Side-chain replacements in an antibody Fv against a SWIM-type domain-containing protein

This site asks a binder to cover exposed aromatic side chains while also satisfying nearby glutamates, whose carboxylates are costly to take out of water without a polar partner. The target is a SWIM-type domain-containing protein from Caudoviricetes. All structures and outcomes here are computed: a score for the predicted interface decides each comparison, and nothing is measured by assay.

Target sequence: MMQHSTDYNSTYGALGMGDRFQTTQHGKVVTVAWTEGSVDGSLTYVREADGTLATVPTYGRVHVTERAPRCGCGRRFENCEHECEWPEELEDLFMV

Starting Fv: VH: EVQLQESGPSLVKPSQTLSLTCSVTGDSITSNLWSWIRKFPGNKLEYMGYILFDGNTNYHPSLKSRISITRDTSKNQYYLQLNSVTTEDTATYYCASDNPSVWGAGTTVTVSS VL: DIVLTQSPATLSVTPGDSVSLSCRASQSVGRNLHWYQQKSHESPRLLIKYAKFRASGIPSRFSGSGSGTDFTLSINSVETEDFGMYFCQQVNSKNKTFGGGTKLEIK

Predicted starting complex, target first:
């Protein structure tokens, strides 16, 4: 079926809340809790679900193992313009 | 637990520079996003800007020409500098963390001759 | 800048009443909207994250709803400690902005 631990299919700049990714084959799979781009767009700031913070190159390649679920409107849930039920796994990212 | 405390002058003359310190305990300033927010008379809040865990900053566009947010990681402090103040800069100034959201008690600064 | 308009400006209620506070954005912010409470002589406190999720320690009588441009903070059975100012904040852009606030006061 699908295999992709060595197939870099995205970049840090394309990551968003709820995406799961890894940077190396057999490496740790992390869940994104938050991202922000630098003013000039060259860097991406990432907070992982476990609280880990990173500054990474926007164009640096990653392997997305699981895309965040989308709202029925096709947008990421944080950007949905309509009332959609949140998947349980995204709710955990907002608990502090 | 994260705690923040603002310090600095309560009175500043017009055209001078306003300088405030935020002292942070319970978390390292390299482990969060740190903000300055002010509340004007009349309960209007303004998000002034923030300093990221790597030291990069982002500022409100209307303040960009006169604001500076810096840090000293060895003292676990970050700072607000606002140049060329006018009476319109009179406000209560807060420092705050992002995750968790924790605010200092605030310090009232009056800009007056 | 994204402008947030809160209504009403003042809401006078008796403890035990249930209330709704409105926040309207000048353009869509998705669900990137937070609610804060500020009581007299206190700093603001985060109540609701991302339009819906209560922050840690916030009582269940507070709830949030909405997306896009229209958002509501609801307080079911107002308690005496709930009087004060309520602000919405959008975090859809780096230039984060606050609404003008709603004052919840005792009737």
């Amino acid at each position: 079926m699908m295999q992709h631990s060595t197939d870099y299919n995205s970049t840090y700049g394309a990551l968003g809340m709820g995406d799961r990714f890894q940077t190396t084959q057999h490496g740790k799979v992390v869940t994104v809790a938050w991202t922000e781009g630098s003013v000039d767009g060259s860097l991406t700031y990432v907070r992982e679900a476990d609280g880990t913070l990173a500054t990474v190159p926007t164009y640096g390649r990653v392997h997305v193992t699981e895309r965040a679920p989308r709202c029925g409107c096709g947008r990421r849930f944080e950007n949905c313009e309509h009332e959609c039920e949140w998947p349980e796994e995204l709710e955990d990212l907002f608990m502090v | 637990e994260v705690q923040l405390q603002e310090s600095g002058p309560s009175l500043v003359k017009p055209s001078q520079t306003l300088s405030l310190t935020c002292s942070v305990t319970g978390d390292s300033i390299t482990s969060n996003l740190w903000s300055w927010i002010r509340k004007f008379p009349g309960n209007k809040l303004e998000y002034m800007g923030y300093i990221l865990f790597d030291g990069n900053t982002n500022y409100h566009p209307s303040l960009k020409s006169r604001i500076s947010i810096t840090r000293d990681t060895s003292k676990n402090q970050y700072y607000l500098q606002l140049n060329s103040v006018t009476t319109e800069d009179t406000a209560t100034y807060y420092c705050a963390s992002d995750n968790p959201s924790v605010w200092g008690a605030g310090t009232t600064v009056t800009v007056s001759s | 800048d994204i402008v947030l308009t809160q209504s009403p400006a003042t809401l006078s209620v008796t403890p035990g009443d249930s209330v709704s506070l409105s926040c309207r954005a000048s353009q869509s912010v998705g669900r990137n909207l937070h609610w804060y409470q500020q009581k007299s002589h206190e700093s603001p406190r985060l109540l609701i994250k991302y339009a819906k999720f209560r922050a840690s320690g916030i009582p269940s009588r507070f709830s949030g709803s909405g997306s896009g441009t229209d958002f509501t903070l609801s307080i079911n059975s107002v308690e005496t400690e709930d009087f004060g100012m309520y602000f919405c904040q959008q975090v859809n852009s780096k230039n984060k902005t606050f609404g003008g606030g709603t004052k919840l006061e005792i009737k």

Numbering is sequential along each chain. Binder residues are marked heavy or light, and all others belong to the target. In the starting model, which is the first working design, CDR-H2 lies against strands bearing Trp34, Glu36 and Tyr45, while CDR-L1 and CDR-L2 meet the stretch from Glu78 to Phe94.

1. The first variant is light S28A+R31S+F53M. Light Ser28 hydrogen-bonds to Glu81, and light Phe53 rests on Trp86, Glu91 and Phe94. Light Arg31 lies against Trp86 and bonds to the backbones of Glu78, His82 and Cys84. The variant is far inferior by the score. It cannot be placed reliably on the target; lost side-chain hydrogen bonds are a plausible cause, but no replacement is isolated.

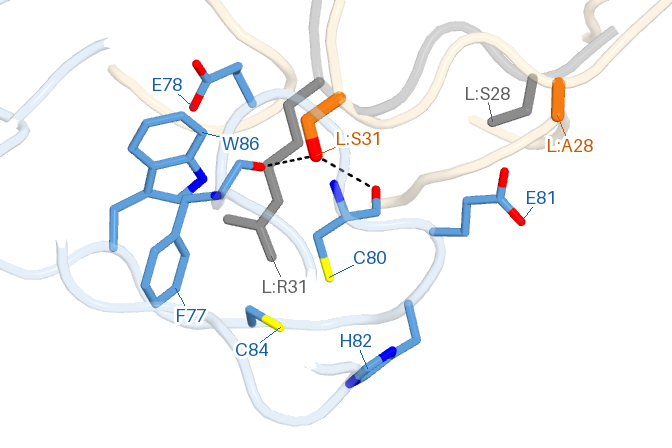
Light R31S and S28A are shown near Glu78, Glu81 and Trp86, with old side chains gray, new ones orange and target residues blue. In every panel, a dashed line is a polar contact in that particular model; only those that persist from model to model count as bonds in the text.

2. Heavy N56S + light S28Y+K52V alters residues that respectively hydrogen-bond to Tyr45, hydrogen-bond to Glu81 and lean on Trp86. By the score, this combination is far inferior. No dependable complex emerges. Serine may fall short of Tyr45, or the new tyrosine may crowd the Glu81 loop.

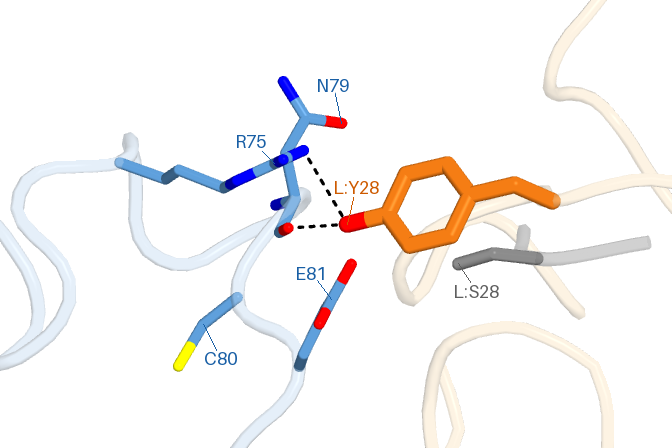
Light S28Y is shown with Asn79, Cys80 and Glu81.

3. Heavy S31T adds a methyl group to a CDR-H1 serine that only grazes Leu53. The result is far inferior by the score. Its placement is uncertain, and so faint an original contact does not explain the loss.

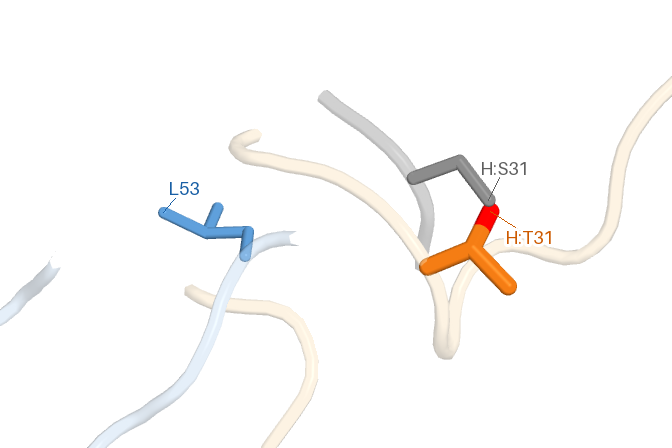
Heavy S31T is shown beside Leu53.

4. Heavy N32D+N99I + light N32Y replaces three asparagines. Heavy Asn32 brushes Leu53 and heavy Asn99 brushes Arg47 and Val96, whereas light Asn32 hydrogen-bonds to Asn79 and the Glu78 backbone. The variant proves far inferior by the score and has no trustworthy docked structure. A tyrosine ring probably cannot reproduce the light-chain amide's bonds, although the heavy replacements may also contribute.

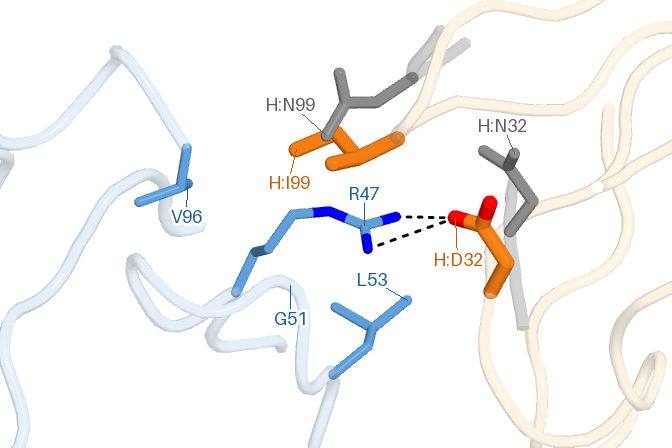
Heavy N99I and N32D are shown with Arg47, Leu53 and Val96.

5. In heavy D54L + light K52R+S56R, the original heavy Asp54 sits against Tyr45 and hydrogen-bonds to Thr55. Light Lys52 touches Trp86, and light Ser56 has no steady partner. The score rates the variant far inferior. Its contacts cannot be assigned, but leucine's side chain cannot hydrogen-bond, which may account for part of the loss.

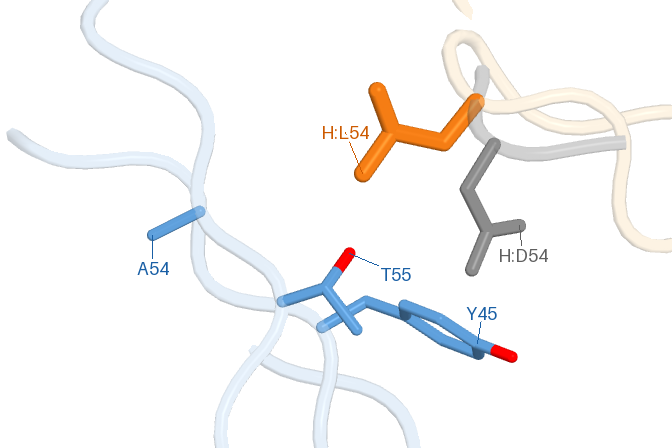
Heavy D54L is shown with Tyr45, Ala54 and Thr55.

6. Heavy D98N + light N92Q changes both CDR3 loops. Heavy Asp98 has no consistent target contact, and light Asn92 just reaches Asn79. This pair is inferior by the score. The model settles on no clear arrangement, and the earlier contacts offer no explanation.

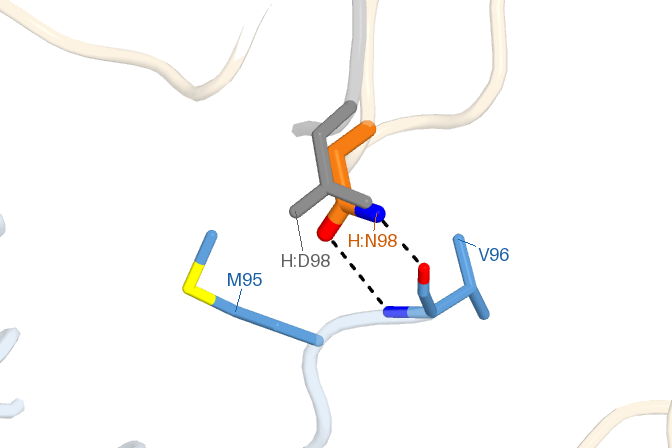
Heavy D98N is shown near Met95 and Val96.

7. Heavy L52Y replaces a CDR-H2 leucine that lies against Tyr45. The variant is superior by the score and becomes the working design. Heavy Tyr52 keeps the Tyr45 contact, and it also rests on Glu36 and hydrogen-bonds to it. A phenol probably suits this spot because it offers a ring to the aromatic neighbor and a hydroxyl to the acidic one.

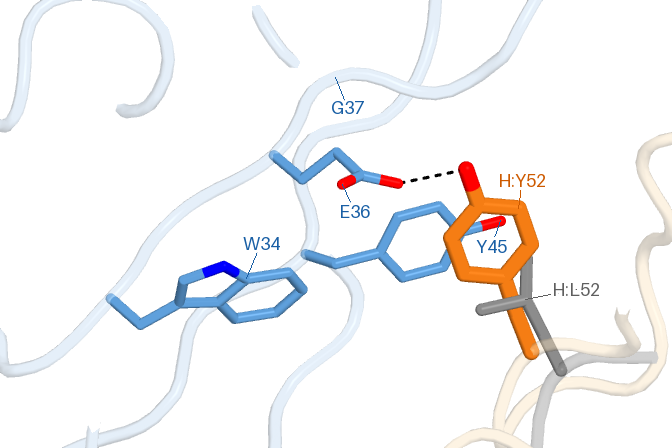
Heavy L52Y is shown with Trp34, Glu36 and Tyr45.

8. Light R31K+Y50G alters two residues that now both lie against Glu78 and Trp86. Light Arg31 also bonds to the Glu78, Cys80 and His82 backbones, while light Tyr50 touches Phe94 and bonds to the Met95 backbone. The pair is superior by the score and is carried forward. Light Lys31 keeps the arginine's contacts except Cys80, and light Gly50 scarcely meets Phe94. Light His34 takes over contact with Phe94 and the bond to Met95, and heavy Asp98 gains a bond to Trp34. Removing the ring may let the target settle closer, though neither replacement is tested alone.

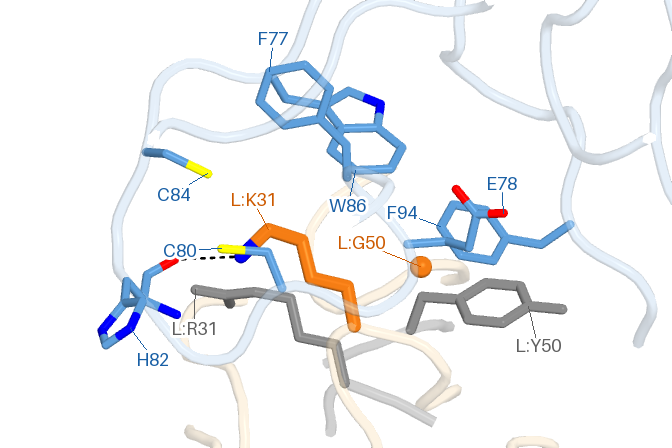
Light R31K and Y50G are shown with Glu78, His82, Trp86 and Phe94.

9. Light K52R exchanges the lysine resting on Trp86 for another long cation. The score is essentially unchanged, and the lysine stays. Arginine makes the same contact, suggesting that either side chain can lie along this indole.

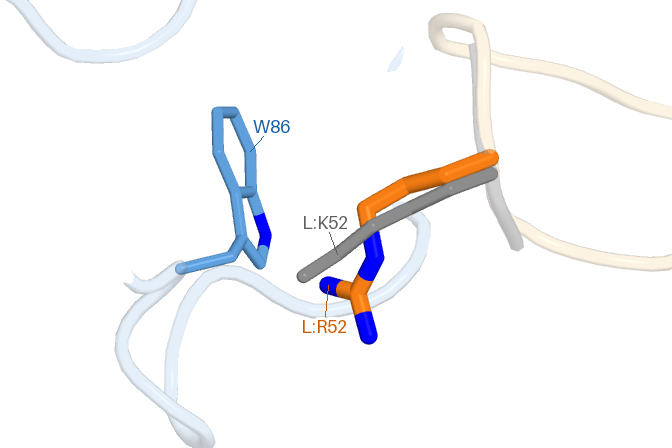
Light K52R is shown beside Trp86.

10. Heavy N99F puts a ring in place of the CDR-H3 amide that now rests on Arg47. The variant is comparable by the score and is not kept. Heavy Phe99 touches both Trp34 and Arg47, and light Lys49 engages Phe94. However, heavy Asp98 loses its bonds to Trp34 and Val96, and light His34 no longer lies against Phe94, so gains and losses may cancel.

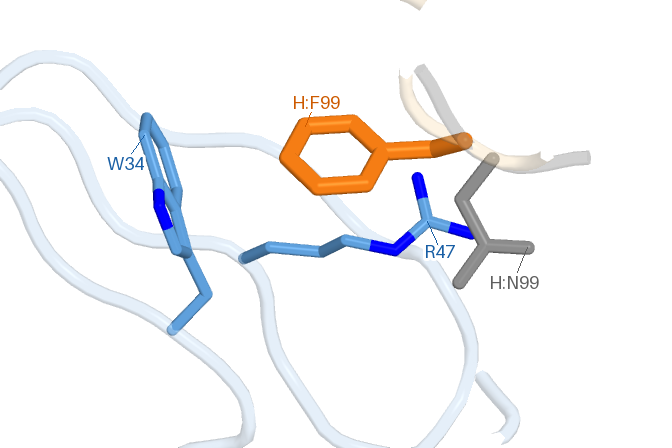
Heavy N99F is shown with Trp34 and Arg47.

11. Heavy N99F + light K31R+F53V changes the asparagine at Arg47, the lysine at Glu78, His82 and Trp86, and the phenylalanine at Trp86, Glu91 and Phe94. Superior by the score, this variant becomes the working design. Heavy Phe99 again spans Trp34 and Arg47. Light Arg31 keeps the main-chain bond to Glu78 but now lies against Phe77 and Phe94 and forms a salt bridge with Glu91. Light Val53 meets Glu91, Phe94 and Met95, light Lys49 engages the latter two, and heavy Asp98 again loses its bonds. The smaller valine may open a route for arginine to Glu91. Since heavy N99F alone is neutral, the gain probably involves the light replacements.

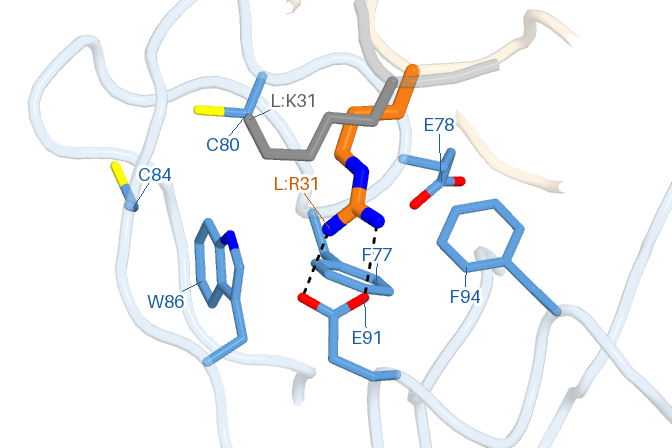
Light K31R is shown with Phe77, Glu78, Glu91 and Phe94.

12. Heavy Y50R + light S28K introduces cations where the old residues touch and hydrogen-bond to Glu36 and Glu81, respectively. By the score, the variant is inferior. Each new residue forms a salt bridge with its glutamate, but the close packing of heavy Tyr50 on Glu36 is gone, heavy Phe53 leaves Trp34, and light Arg31 loses Phe77 and its Glu91 bridge. The new ion pairs apparently do not repay these losses.

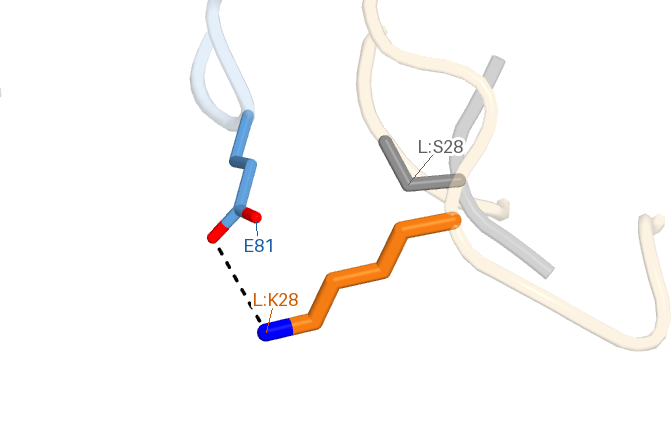
Light S28K is shown beside Glu81.

13. Light K94N shortens a CDR-L3 lysine that lies along Glu36 and Val39 and hydrogen-bonds to the Gly37 backbone. This single replacement is far inferior by the score. Asparagine only skims all three residues, suggesting that the position needs lysine's reach and perhaps its positive charge near Glu36.

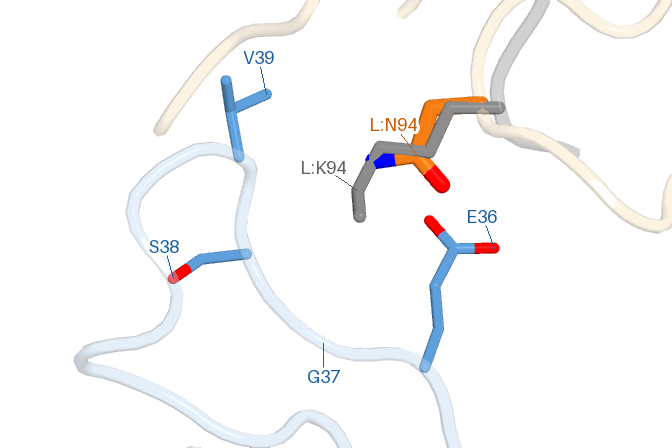
Light K94N is shown with Glu36, Gly37 and Val39.

14. Light R31N+G50L+A55L removes the arginine that engages Phe77, Glu78, Glu91 and Phe94, and enlarges two small residues that graze Phe94 and Met95, respectively. The outcome is far inferior by the score. With no credible complex to inspect, loss of the salt bridge and crowding by the leucines both remain possible causes.

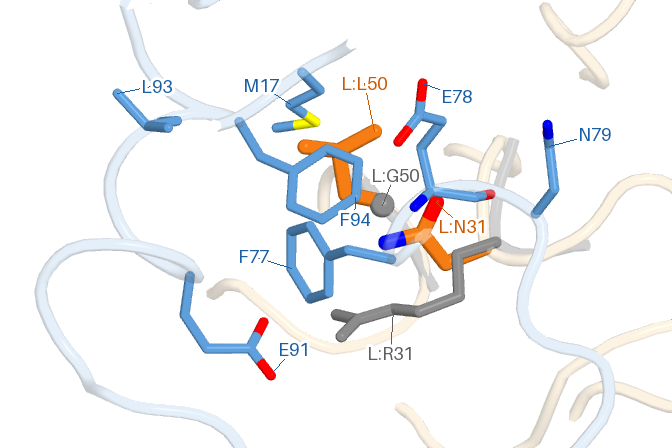
Light R31N and G50L are overlaid on the earlier design's pose near Phe77, Glu78, Glu91 and Phe94.

15. Heavy Y52I + light K52E+K94P replaces the tyrosine at Glu36 and Tyr45, a lysine marginally touching Glu83, Cys84 and Glu91, and the lysine at Glu36, Gly37 and Val39. The variant is far inferior by the score, and its position on the target is unresolved. Losing two hydrogen-bond donors while adding a carboxylate near glutamates is likely unfavorable, though the effects cannot be separated.

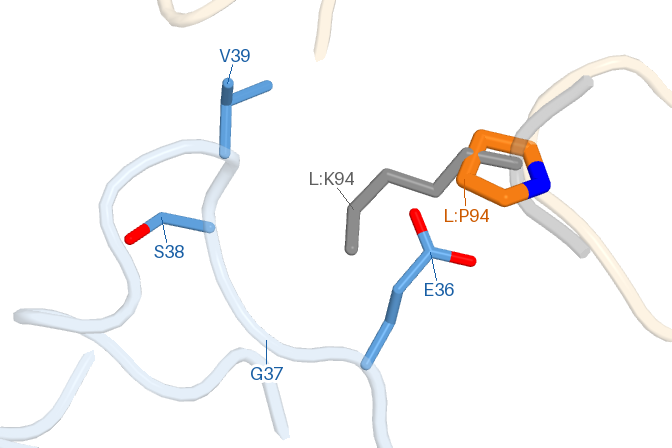
Light K94P is overlaid on the earlier design's pose near Glu36, Gly37 and Val39.

16. Heavy F99L + light R54T changes the ring on Trp34 and Arg47 and an arginine that hardly reaches Met95. The score marks this pair as far inferior. Yet leucine keeps both partners and adds a main-chain bond to Arg47, and threonine still grazes Met95. The contacts do not explain the result.

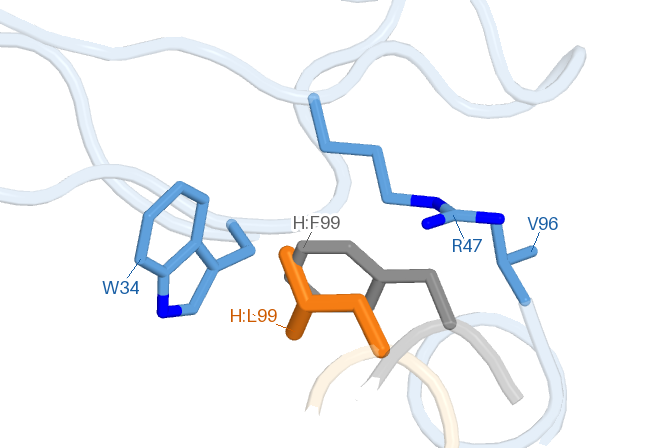
Heavy F99L is shown with Trp34, Arg47 and Val96.

17. Heavy Y52L restores the starting leucine where tyrosine touches Tyr45 and bonds to Glu36. The reversion is far inferior by the score. Leucine retains only Tyr45; elsewhere, heavy Asn58 leaves Val39, and light Arg31 trades Phe77 and its Glu91 bridge for Trp86. Together with variant 7, this suggests that the tyrosine's hold on Glu36 matters and may steady the wider interface.

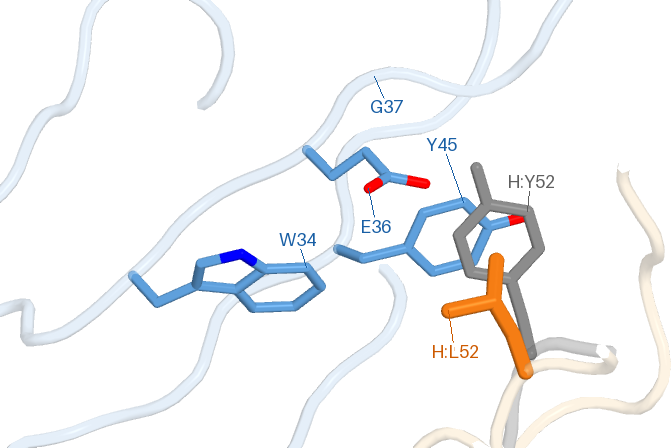
Heavy Y52L is shown with Trp34, Glu36 and Tyr45.

18. Light G50P replaces the CDR-L2 glycine that lightly touches Phe94. It is far inferior by the score, and no reliable binding geometry is predicted. Proline restricts the backbone and lacks an amide hydrogen, so it may distort the loop facing Phe94 and Met95.

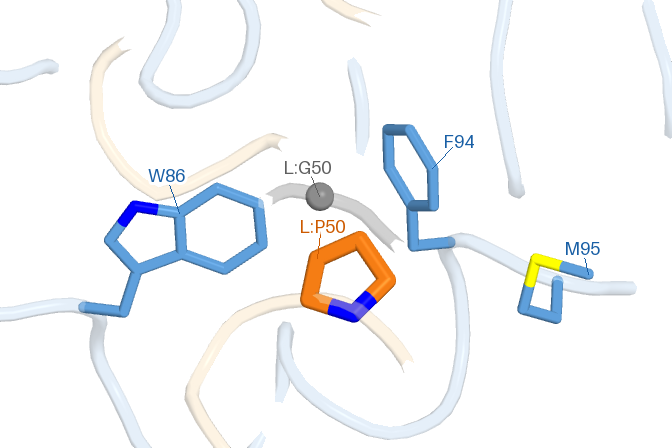
Light G50P is shown with Trp86, Phe94 and Met95.

The best design overall is variant 11, which differs from the start by heavy L52Y+N99F + light Y50G+F53V, light position 31 having returned to arginine. It is far superior to the starting Fv by the score, and its interface is predicted with confidence.

Final Fv: VH: EVQLQESGPSLVKPSQTLSLTCSVTGDSITSNLWSWIRKFPGNKLEYMGYIYFDGNTNYHPSLKSRISITRDTSKNQYYLQLNSVTTEDTATYYCASDFPSVWGAGTTVTVSS VL: DIVLTQSPATLSVTPGDSVSLSCRASQSVGRNLHWYQQKSHESPRLLIKGAKVRASGIPSRFSGSGSGTDFTLSINSVETEDFGMYFCQQVNSKNKTFGGGTKLEIK

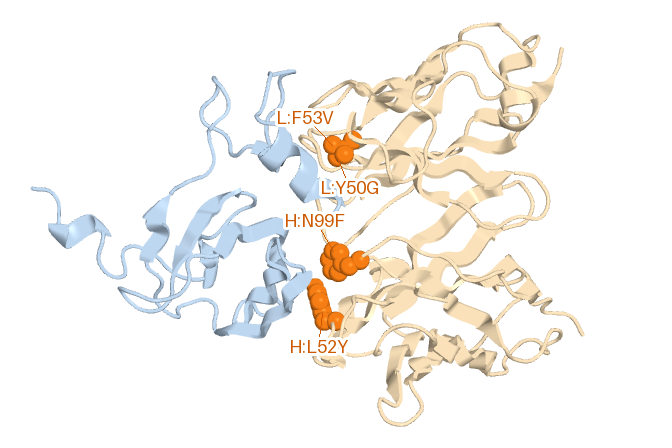
The final complex is shown with the target pale blue, the binder pale orange and side chains that differ from the start as orange spheres.

On the target's strands, the predictions favor aromatic rings combined with hydrogen bonding. Heavy Tyr52 has the clearest support and joins heavy Tyr50 at Glu36, while heavy Phe53 covers Trp34, Tyr45 and Leu53, and the short polar heavy Asp54 and Asn56 bond to Tyr45. Light position 94 favors the long lysine that reaches Gly37. Heavy Phe99 fits against Trp34 and Arg47 but brings no gain alone.

Between Phe77 and Met95, the predictions favor a long cation at light 31, with arginine reaching Glu91 in the best model, alongside small residues at light 50 and 53. Light Ser28 and Asn32 supply hydrogen bonds. Support for these choices comes mostly from combined replacements, whereas light 52, tested alone, accepts lysine or arginine. The predictions disfavor an aliphatic residue at heavy 52, a shortened light 94, proline at light 50 and threonine at heavy 31. They also caution against trading established neutral hydrogen bonds for salt bridges merely because the target is acidic.